Researcher: The target is an acyl carrier protein from an unclassified Nonomuraea, possibly one domain of it: MTDDQITDVLRGHCARVLGVSPAQIGPHTDLREELDADSLDFAELHAVVEDEWGTFADDRLQRVRTVADMAAVIRRHLTAVGG

The starting binder is an antibody Fv: VH: EVQLVQSGAEVKKPGSSVKVSCKASGGSFRYYPINWVRQAPGQGLEWMGGILPALGLTNYAQKFQGRVTITADESTSTAYMELSSLRSEDTAVYFCARAGRETGRALAIWGQGTMVTVSS VL: QSVLTQPPSASGTPGLRVTISCSGSSSIIERSRVNWYQHLPGTAPKLLIHSNNERPSGVPDRFSGSKSGTSASLAISGLQSEDEADYYCAAEQRGSLDWVFGGGTKLTVL

Folding the sequences together gives this model.
């Protein structure tokens, strides 16, 4: 998948979990500071990400707050898993 | 597919404790809260508490606060519920449950249940 | 006792429609995602409706949910004898680990 494809899918998931329009989410929107996501919202989102793209071995996904940064973590994960 | 498999039935005396295990397989563990729900004979479903494994974050129903401890071990993908100071009214089937794929937090996946009998 | 109130029983005729209500405060119902569970004795509960009105894969479309104000409803159309079971509404809020279950409704199919 391209970064754009991952970003589009991820934006949809973020919008659904947070109960906002996808239009409110840009690639650099800080989900915590700008959309009031908390630890439980991130956990729900991370669960959805793992369902879509597989289980992560580390906590890098937990450390990021934007769609762009999450997409980068996902792409690196897919490269490592798919080889 | 995700499965939850619980430990076997237990018979306990009043005043003792029970610890029920719930092993998850077939999917992500750490980001899905594991919830414990029981049903005593002739009673409805009763939420006891839950844990989010990634954060070790727990919450308990007020009725059980002080008697229930819920833990999780990410290395074995297993959650535990320990209920202390058992009484005869704690006789029940105890279930663990978690969300399914794209069901939000709704409890789509349930363990088979563990019968705990408290008798003298 | 329960923060969510359900009628203790309901009955319906095969082939027709039955509705089971779930009432609470507007602050609980409005702020929560309402779920519905079917429970047959001797089995684990089964999720019928999540997110107020959505069906998980494998649940027939004759089951539907709705939510407004202070109440939520489960409707079962084309009622079948195997629908005889206990039904529970439950609520969960974004940002909370808490769950609230209704007292349950025993549905009899006559």

Where does it sit?

Modeller: Mainly on an acidic, helical surface. Every structure and binding outcome here is computed by a prediction model, and none is measured. H: and L: mark the binder's heavy and light chains, numbered sequentially, while target residues have no prefix.

Heavy-chain tyrosines and leucines cover Leu40, Ala43 and Ala47. Around this nonpolar patch, L:Arg94 pairs with Asp41, L:Arg33 and H:Arg105 pair with Glu44, and H:Ser28 and H:Tyr32 hydrogen-bond to Glu50 and Asp51, respectively.

Researcher: L:W99T replaces a CDR-L3 tryptophan with no stable target contact. Does it reduce affinity?

Modeller: No, it raises predicted affinity, and this mutant becomes the baseline. Threonine makes no lasting contact either, but H:Arg101 gains a salt bridge to Glu52 while H:Arg105 loses its bridge to Glu44. The benefit is probably indirect, with the smaller side chain letting neighbouring loops settle differently.

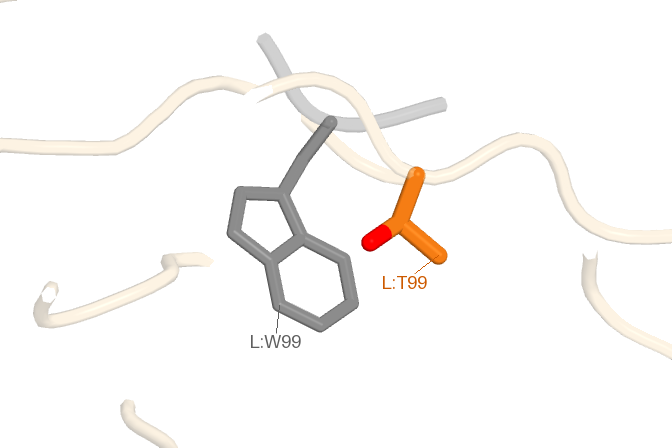
L:W99T has no target residue near enough to draw; close-ups show old side chains in gray, new ones in orange and target residues in blue. These views use one predicted model apiece and draw its polar contacts as dashes; the discussion ignores those that don't recur across predictions.

Researcher: In CDR-H2, H:Leu52 rests against Ala43. L:Arg94 pairs with Asp41, touches Leu18 and hydrogen-bonds to the backbones of Leu18, Leu35 and Asp36. Is H:L52G/L:R94K an improvement or a regression?

Modeller: A large predicted regression, with no reliable placement of the binder. Glycine removes a nonpolar side chain, and lysine probably cannot reproduce arginine's spread of hydrogen bonds, but either mutation could be responsible.

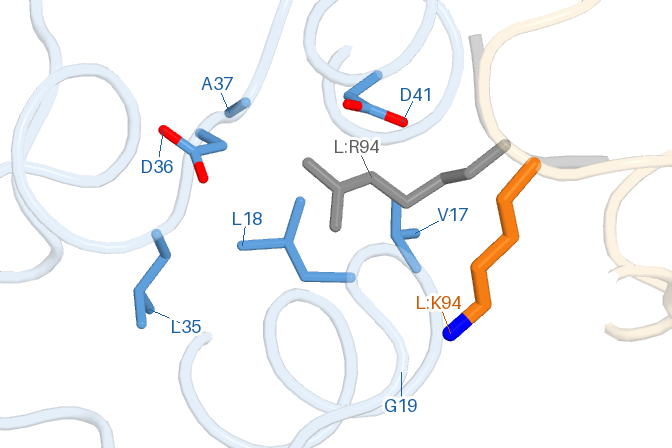
L:R94K is laid onto the earlier design's pose, beside Val17, Leu18, Gly19, Leu35, Asp36, Ala37 and Asp41.

Researcher: H:Arg101 in CDR-H3 lies against Asp51 and bridges to Glu52. Describe how H:R101K binds compared with the baseline.

Modeller: It is predicted to bind about as well, and arginine stays. Lysine keeps the Asp51 contact without the Glu52 bridge, suggesting that a long, positive side chain matters more than that particular pairing.

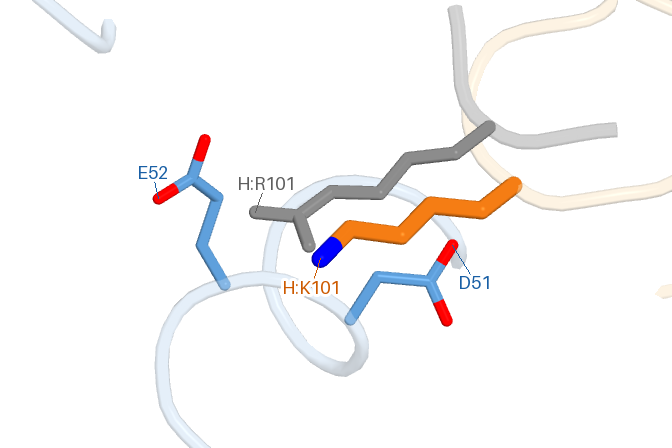
H:R101K is shown with Asp51 and Glu52.

Researcher: H:Tyr32 in CDR-H1 touches Ala47 and Asp51, hydrogen-bonding to the latter, while L:Asp98 in CDR-L3 has no persistent contact. Does H:Y32R/L:D98I reduce affinity?

Modeller: No, computed affinity rises, and both mutations join the baseline. H:Arg32 still covers Ala47 and forms a salt bridge with Asp51, while L:Ile98 has no steady partner. H:Arg30 and H:Tyr31 engage Asp59, though the tyrosine loses its Ala47 and Glu50 contacts and its hydrogen bond to Gln62. The new charge pairs plausibly help, but so might removing an aspartate from a binder facing an acidic target.

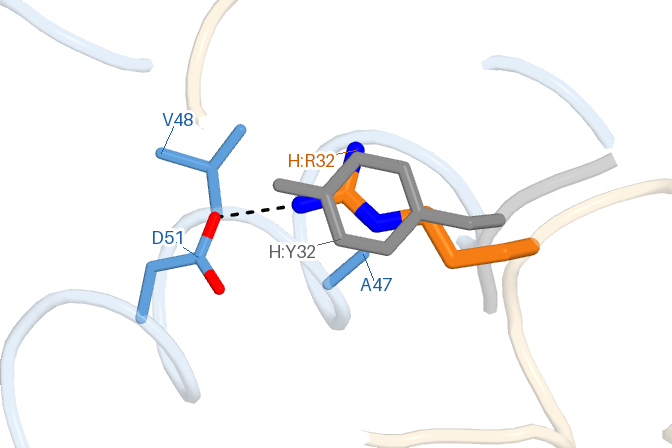
H:Y32R is shown with Ala47, Val48 and Asp51.

Researcher: H:Arg101 now lies against Asp51 and hydrogen-bonds to its backbone, and L:Ser96 in CDR-L3 grazes Leu40. Is H:R101D/L:S96G an improvement or a regression?

Modeller: A large regression in predicted binding, leaving no trustworthy pose to inspect. Aspartate may be repelled by Asp51, and glycine may loosen its loop, but this mutant cannot separate the two effects.

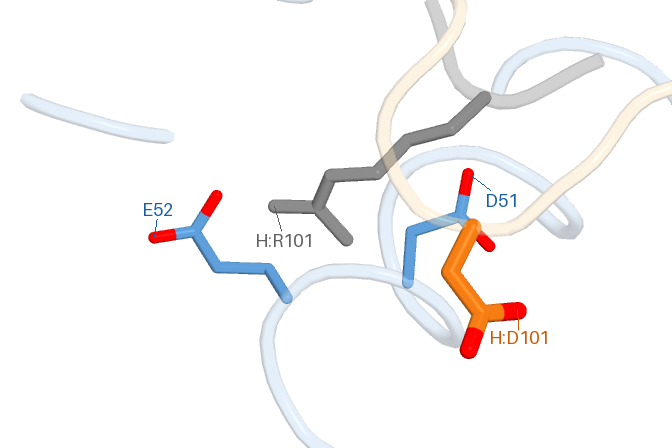
H:R101D is shown with Asp51 and Glu52.

Researcher: How does H:R101D alone compare, replacing that same partner of Asp51?

Modeller: It is predicted to bind more weakly than the baseline. Aspartate still touches Asp51, but loses the backbone hydrogen bond and brings two negative charges together, a likely penalty. The double mutant fares worse, so L:S96G seems to add harm in that combination.

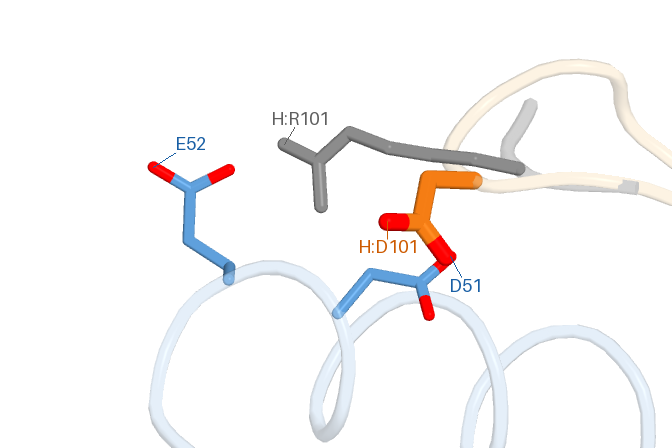
The single mutation H:R101D appears beside Asp51 and Glu52.

Researcher: H:A106G changes a CDR-H3 alanine with no stable target contact. Does it reduce affinity?

Modeller: No, predicted affinity stays about level, and alanine is kept. Glycine makes no lasting contact either, so the methyl group appears to matter little.

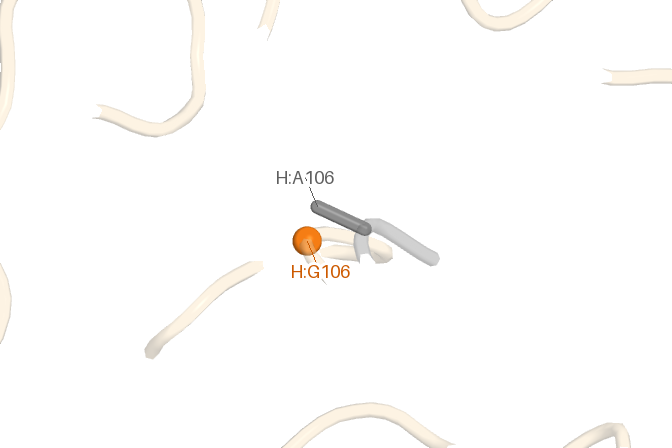
H:A106G is shown with no target residue close enough to draw.

Researcher: L:Glu54 in CDR-L2 also lacks a steady partner on the target. Is L:E54N an improvement or a regression?

Modeller: Neither; it is modelled on par, and the baseline stands. Asparagine also stays unengaged, so this charge may be too remote for its removal to help.

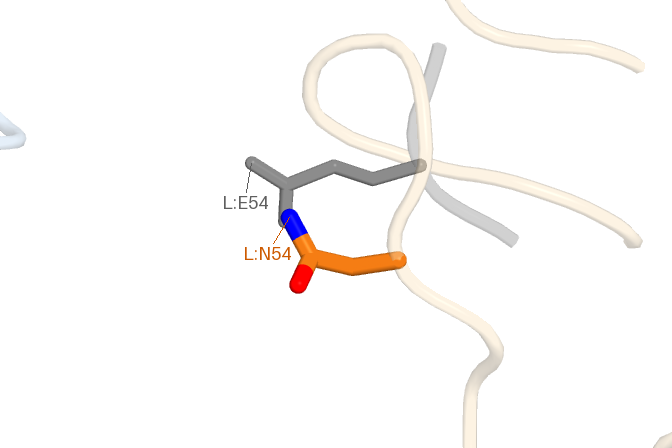
L:E54N appears without any target residue in drawing range.

Researcher: H:Pro53 in CDR-H2 has no persistent target contact. Describe how H:P53V compares.

Modeller: It is predicted to bind more tightly and becomes the baseline. Valine makes no steady contact itself, but H:Leu55 gains Leu40, H:Tyr31 regains Ala47, and H:Arg101 bridges to Glu52 again. The links from H:Arg30 and H:Tyr31 to Asp59 go, as does the contact of L:Leu97 with Leu40. Releasing proline's backbone constraint may let the loop fit the nonpolar patch better.

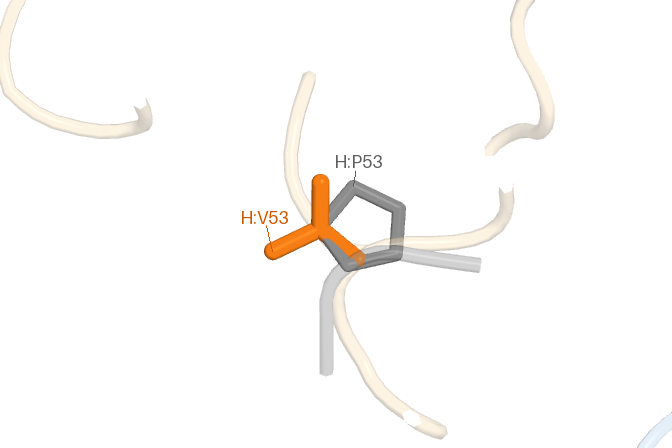
H:P53V is shown with no target residue near enough to include.

Researcher: H:Tyr31 in CDR-H1 now lies across Ala43, His46, Ala47 and Gln62. Does H:Y31I reduce affinity?

Modeller: Yes, predicted affinity falls. Isoleucine touches His46, Ala47 and Glu50 but misses Ala43 and Gln62. H:Leu52 also leaves Ala43, and H:Arg101 loses its Glu52 bridge. A shorter, branched side chain probably cannot cover the helix as the flat ring does.

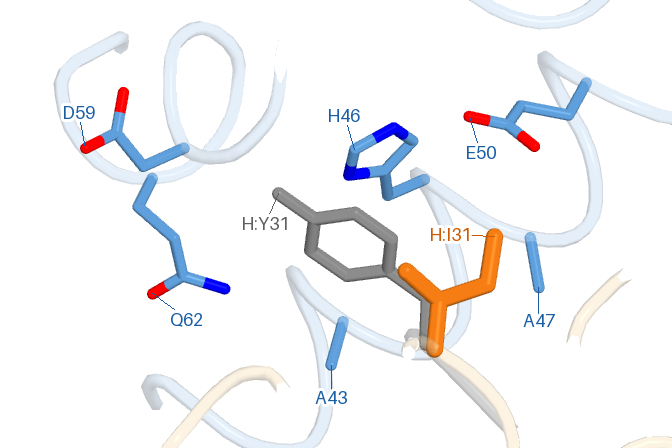
H:Y31I is shown with Ala43, His46, Ala47, Glu50, Asp59 and Gln62.

Researcher: H:Y31R/H:R32L replaces that tyrosine along with the arginine that covers Ala47 and pairs with Asp51. Is it an improvement or a regression?

Modeller: A large computed regression. H:Arg31 touches and hydrogen-bonds to His46 and pairs with Glu50, while H:Leu32 keeps only Ala47. H:Arg101 trades its backbone bond to Asp51 for a salt bridge, and L:Leu97 regains Leu40, but H:Leu52 and H:Leu57 lose their nonpolar contacts. The new charge pairs apparently cannot make up for losing the ring and the H:Arg32 bridge together.

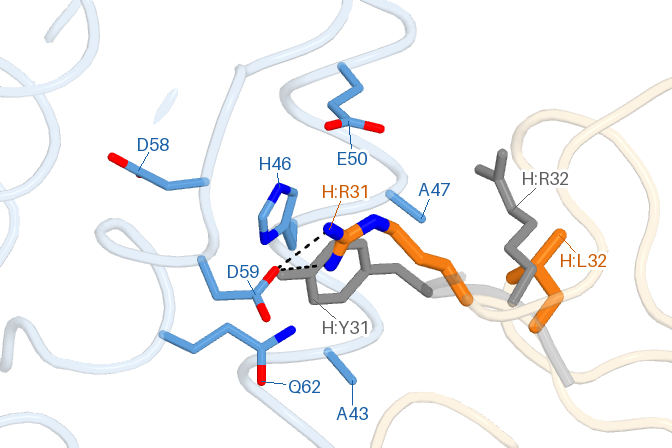
H:Y31R/H:R32L is shown with Ala43, His46, Ala47, Glu50, Asp58, Asp59 and Gln62.

Researcher: H:Arg32 holds Ala47 and Asp51, and H:Leu55 in CDR-H2 rests on Ser39 and Leu40. How does H:R32G/H:L55P bind compared with the baseline?

Modeller: Far more weakly, by prediction. Glycine only brushes Ala47, and proline scarcely reaches Ser39. H:Ser28 picks up contacts with Ala47, Glu50 and Asp51 without rescuing the mutant. Lost charge pairing, lost packing and altered loop shapes could all contribute.

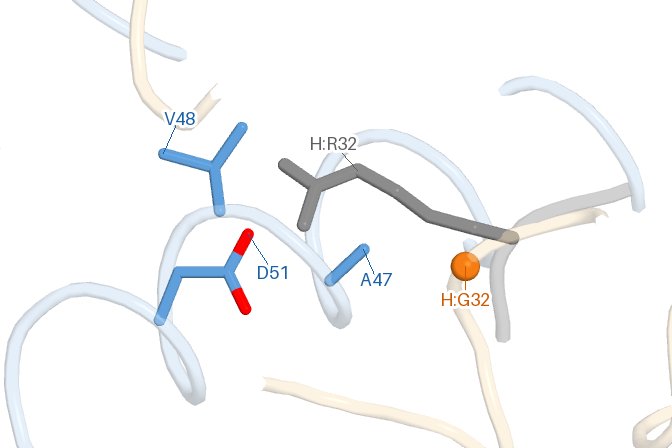
H:R32G is shown with Ala47, Val48 and Asp51.

Researcher: In this baseline, H:Arg101 bridges to Glu52 as well as touching Asp51 and bonding to its backbone. Does H:R101D reduce affinity here?

Modeller: Yes, it lowers modelled affinity again. Aspartate sits against Asp51 with neither polar link, and H:Leu52 and H:Leu57 lose their packing. L:Glu54 gains a bridge to Arg16 and L:Leu97 reaches Leu40, but these apparently do not offset the losses and the likely repulsion.

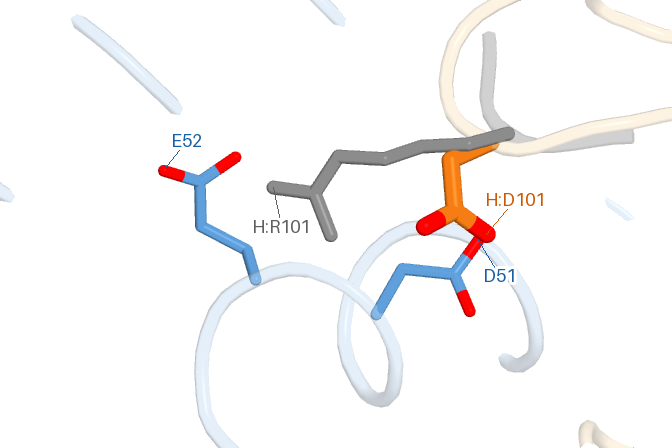
H:R101D is drawn next to Asp51 and Glu52.

Researcher: H:Y31R alone replaces the ring spanning Ala43, His46, Ala47 and Gln62. Is it an improvement or a regression?

Modeller: A predicted regression. Arginine touches His46 and Ala47, hydrogen-bonds to the histidine and pairs with Asp59, while H:Leu55 takes over Ala43 from H:Leu52. Like isoleucine, arginine misses Ala43 and Gln62, suggesting that coverage matters more here than charge. The drop is smaller than with H:Y31R/H:R32L, which implies that H:R32L adds its own cost in that pair.

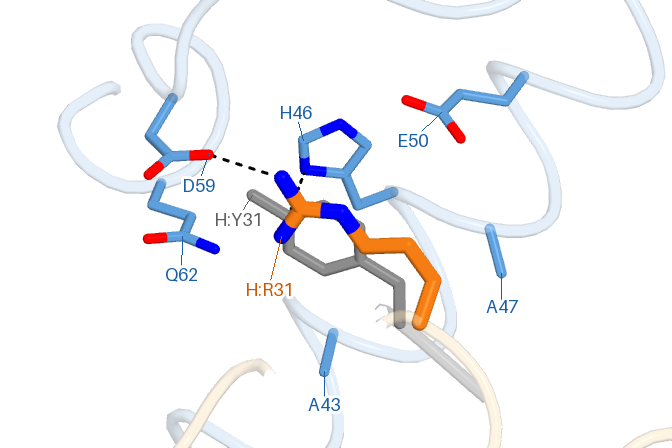
H:Y31R is shown with Ala43, His46, Ala47, Glu50, Asp59 and Gln62.

Researcher: H:Ser28 in CDR-H1 hydrogen-bonds to Glu50. Describe how H:S28N compares.

Modeller: It is expected to bind much as the baseline does, so serine stays. Asparagine touches Ala47 and hydrogen-bonds to Asp51 instead, and L:Leu97 regains Leu40. This looks like an even exchange of polar partners.

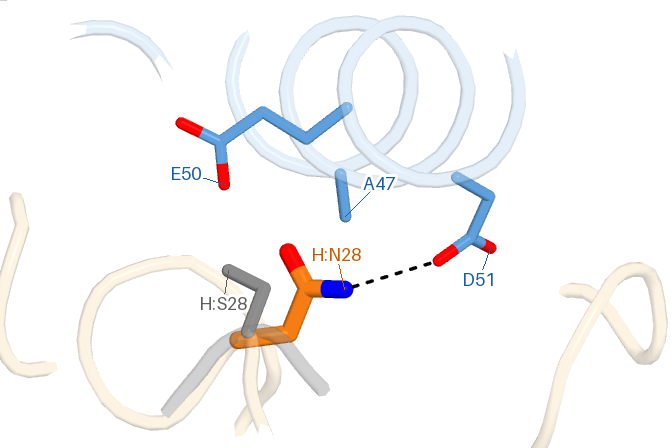
H:S28N is shown with Ala47, Glu50 and Asp51.

Researcher: In CDR-H3, H:Arg101 engages Asp51 and Glu52, while H:Gly104 just skims Glu44. Does H:R101S/H:G104D reduce affinity?

Modeller: Yes, predicted affinity drops. Serine touches Asp51 but loses the backbone bond and the Glu52 bridge. H:Asp104 pairs with Arg16 yet lies near the negative Glu44, and H:Leu52 and H:Leu57 lose their packing. A more negative loop probably suits this surface poorly, though neither mutation is isolated.

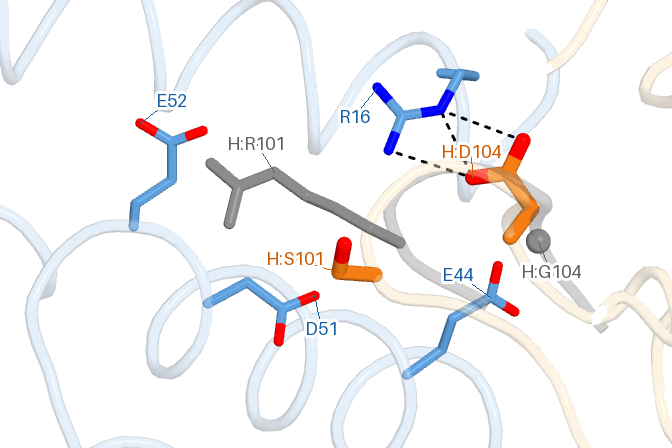
H:R101S/H:G104D is shown with Arg16, Glu44, Asp51 and Glu52.

Researcher: H:Arg32 covers Ala47 and pairs with Asp51, while L:Arg33 in CDR-L1 pairs with Glu44. Is H:R32F/L:R33T an improvement or a regression?

Modeller: A large regression in computed binding. Phenylalanine lies against Ala47 and Asp51, and threonine has no stable contact. H:Arg98 picks up a bridge to Asp51, H:Tyr31 reaches Glu50 and L:Arg94 touches Leu18, while H:Leu57 leaves Leu40. Removing both arginines' salt bridges is the likely cause, with each one's share unknown.

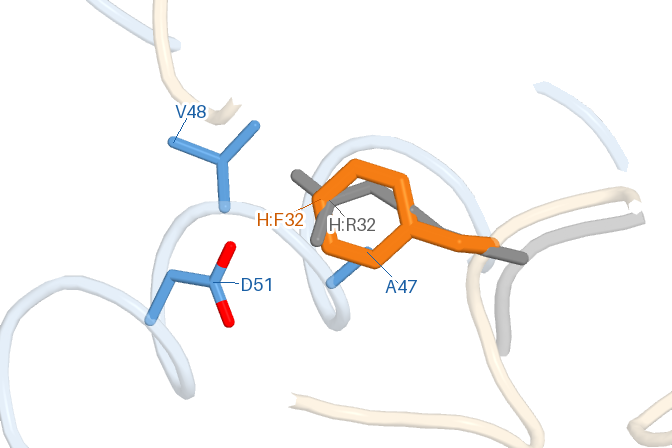
H:R32F is shown with Ala47, Val48 and Asp51.

Researcher: Which design comes out best overall?

Modeller: The one carrying H:Y32R/H:P53V/L:D98I/L:W99T. It has a confidently modelled interface and is predicted to bind far better than the start: VH: EVQLVQSGAEVKKPGSSVKVSCKASGGSFRYRPINWVRQAPGQGLEWMGGILVALGLTNYAQKFQGRVTITADESTSTAYMELSSLRSEDTAVYFCARAGRETGRALAIWGQGTMVTVSS VL: QSVLTQPPSASGTPGLRVTISCSGSSSIIERSRVNWYQHLPGTAPKLLIHSNNERPSGVPDRFSGSKSGTSASLAISGLQSEDEADYYCAAEQRGSLITVFGGGTKLTVL

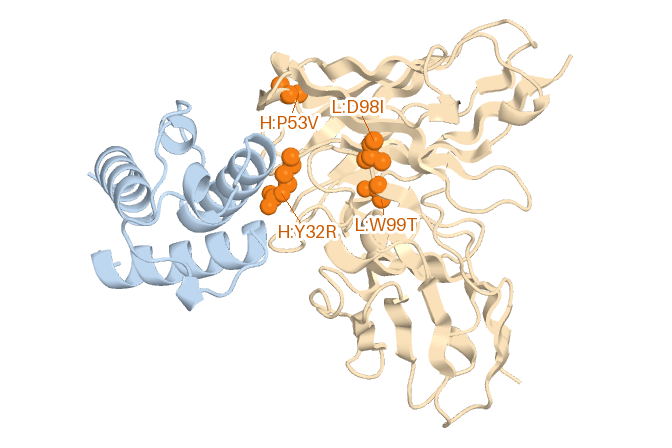
The final complex shows the target in pale blue and the binder in pale orange, with side chains that differ from the start as orange spheres.

Researcher: What does this target want from a binder?

Modeller: The predictions favor nonpolar coverage of the helical face, surrounded by positive charges. At H:31, tyrosine spans Ala43, His46, Ala47 and Gln62 and outperforms isoleucine and arginine. H:101 wants arginine or lysine beside Asp51. Arginines at H:32, L:33 and L:94 meet Asp51, Glu44 and Asp41, and leucines at H:52, H:55 and H:57 cover Ala43, Ser39 and Leu40, although support for these comes from contacts and paired mutations only.

Positions without direct contact matter too: valine at H:53 and threonine at L:99 are favored, probably through loop shape. The predictions argue against putting an acid next to Asp51, giving up the H:31 ring for a salt bridge, or stripping out the contacting arginines and leucines, even when new contacts appear elsewhere.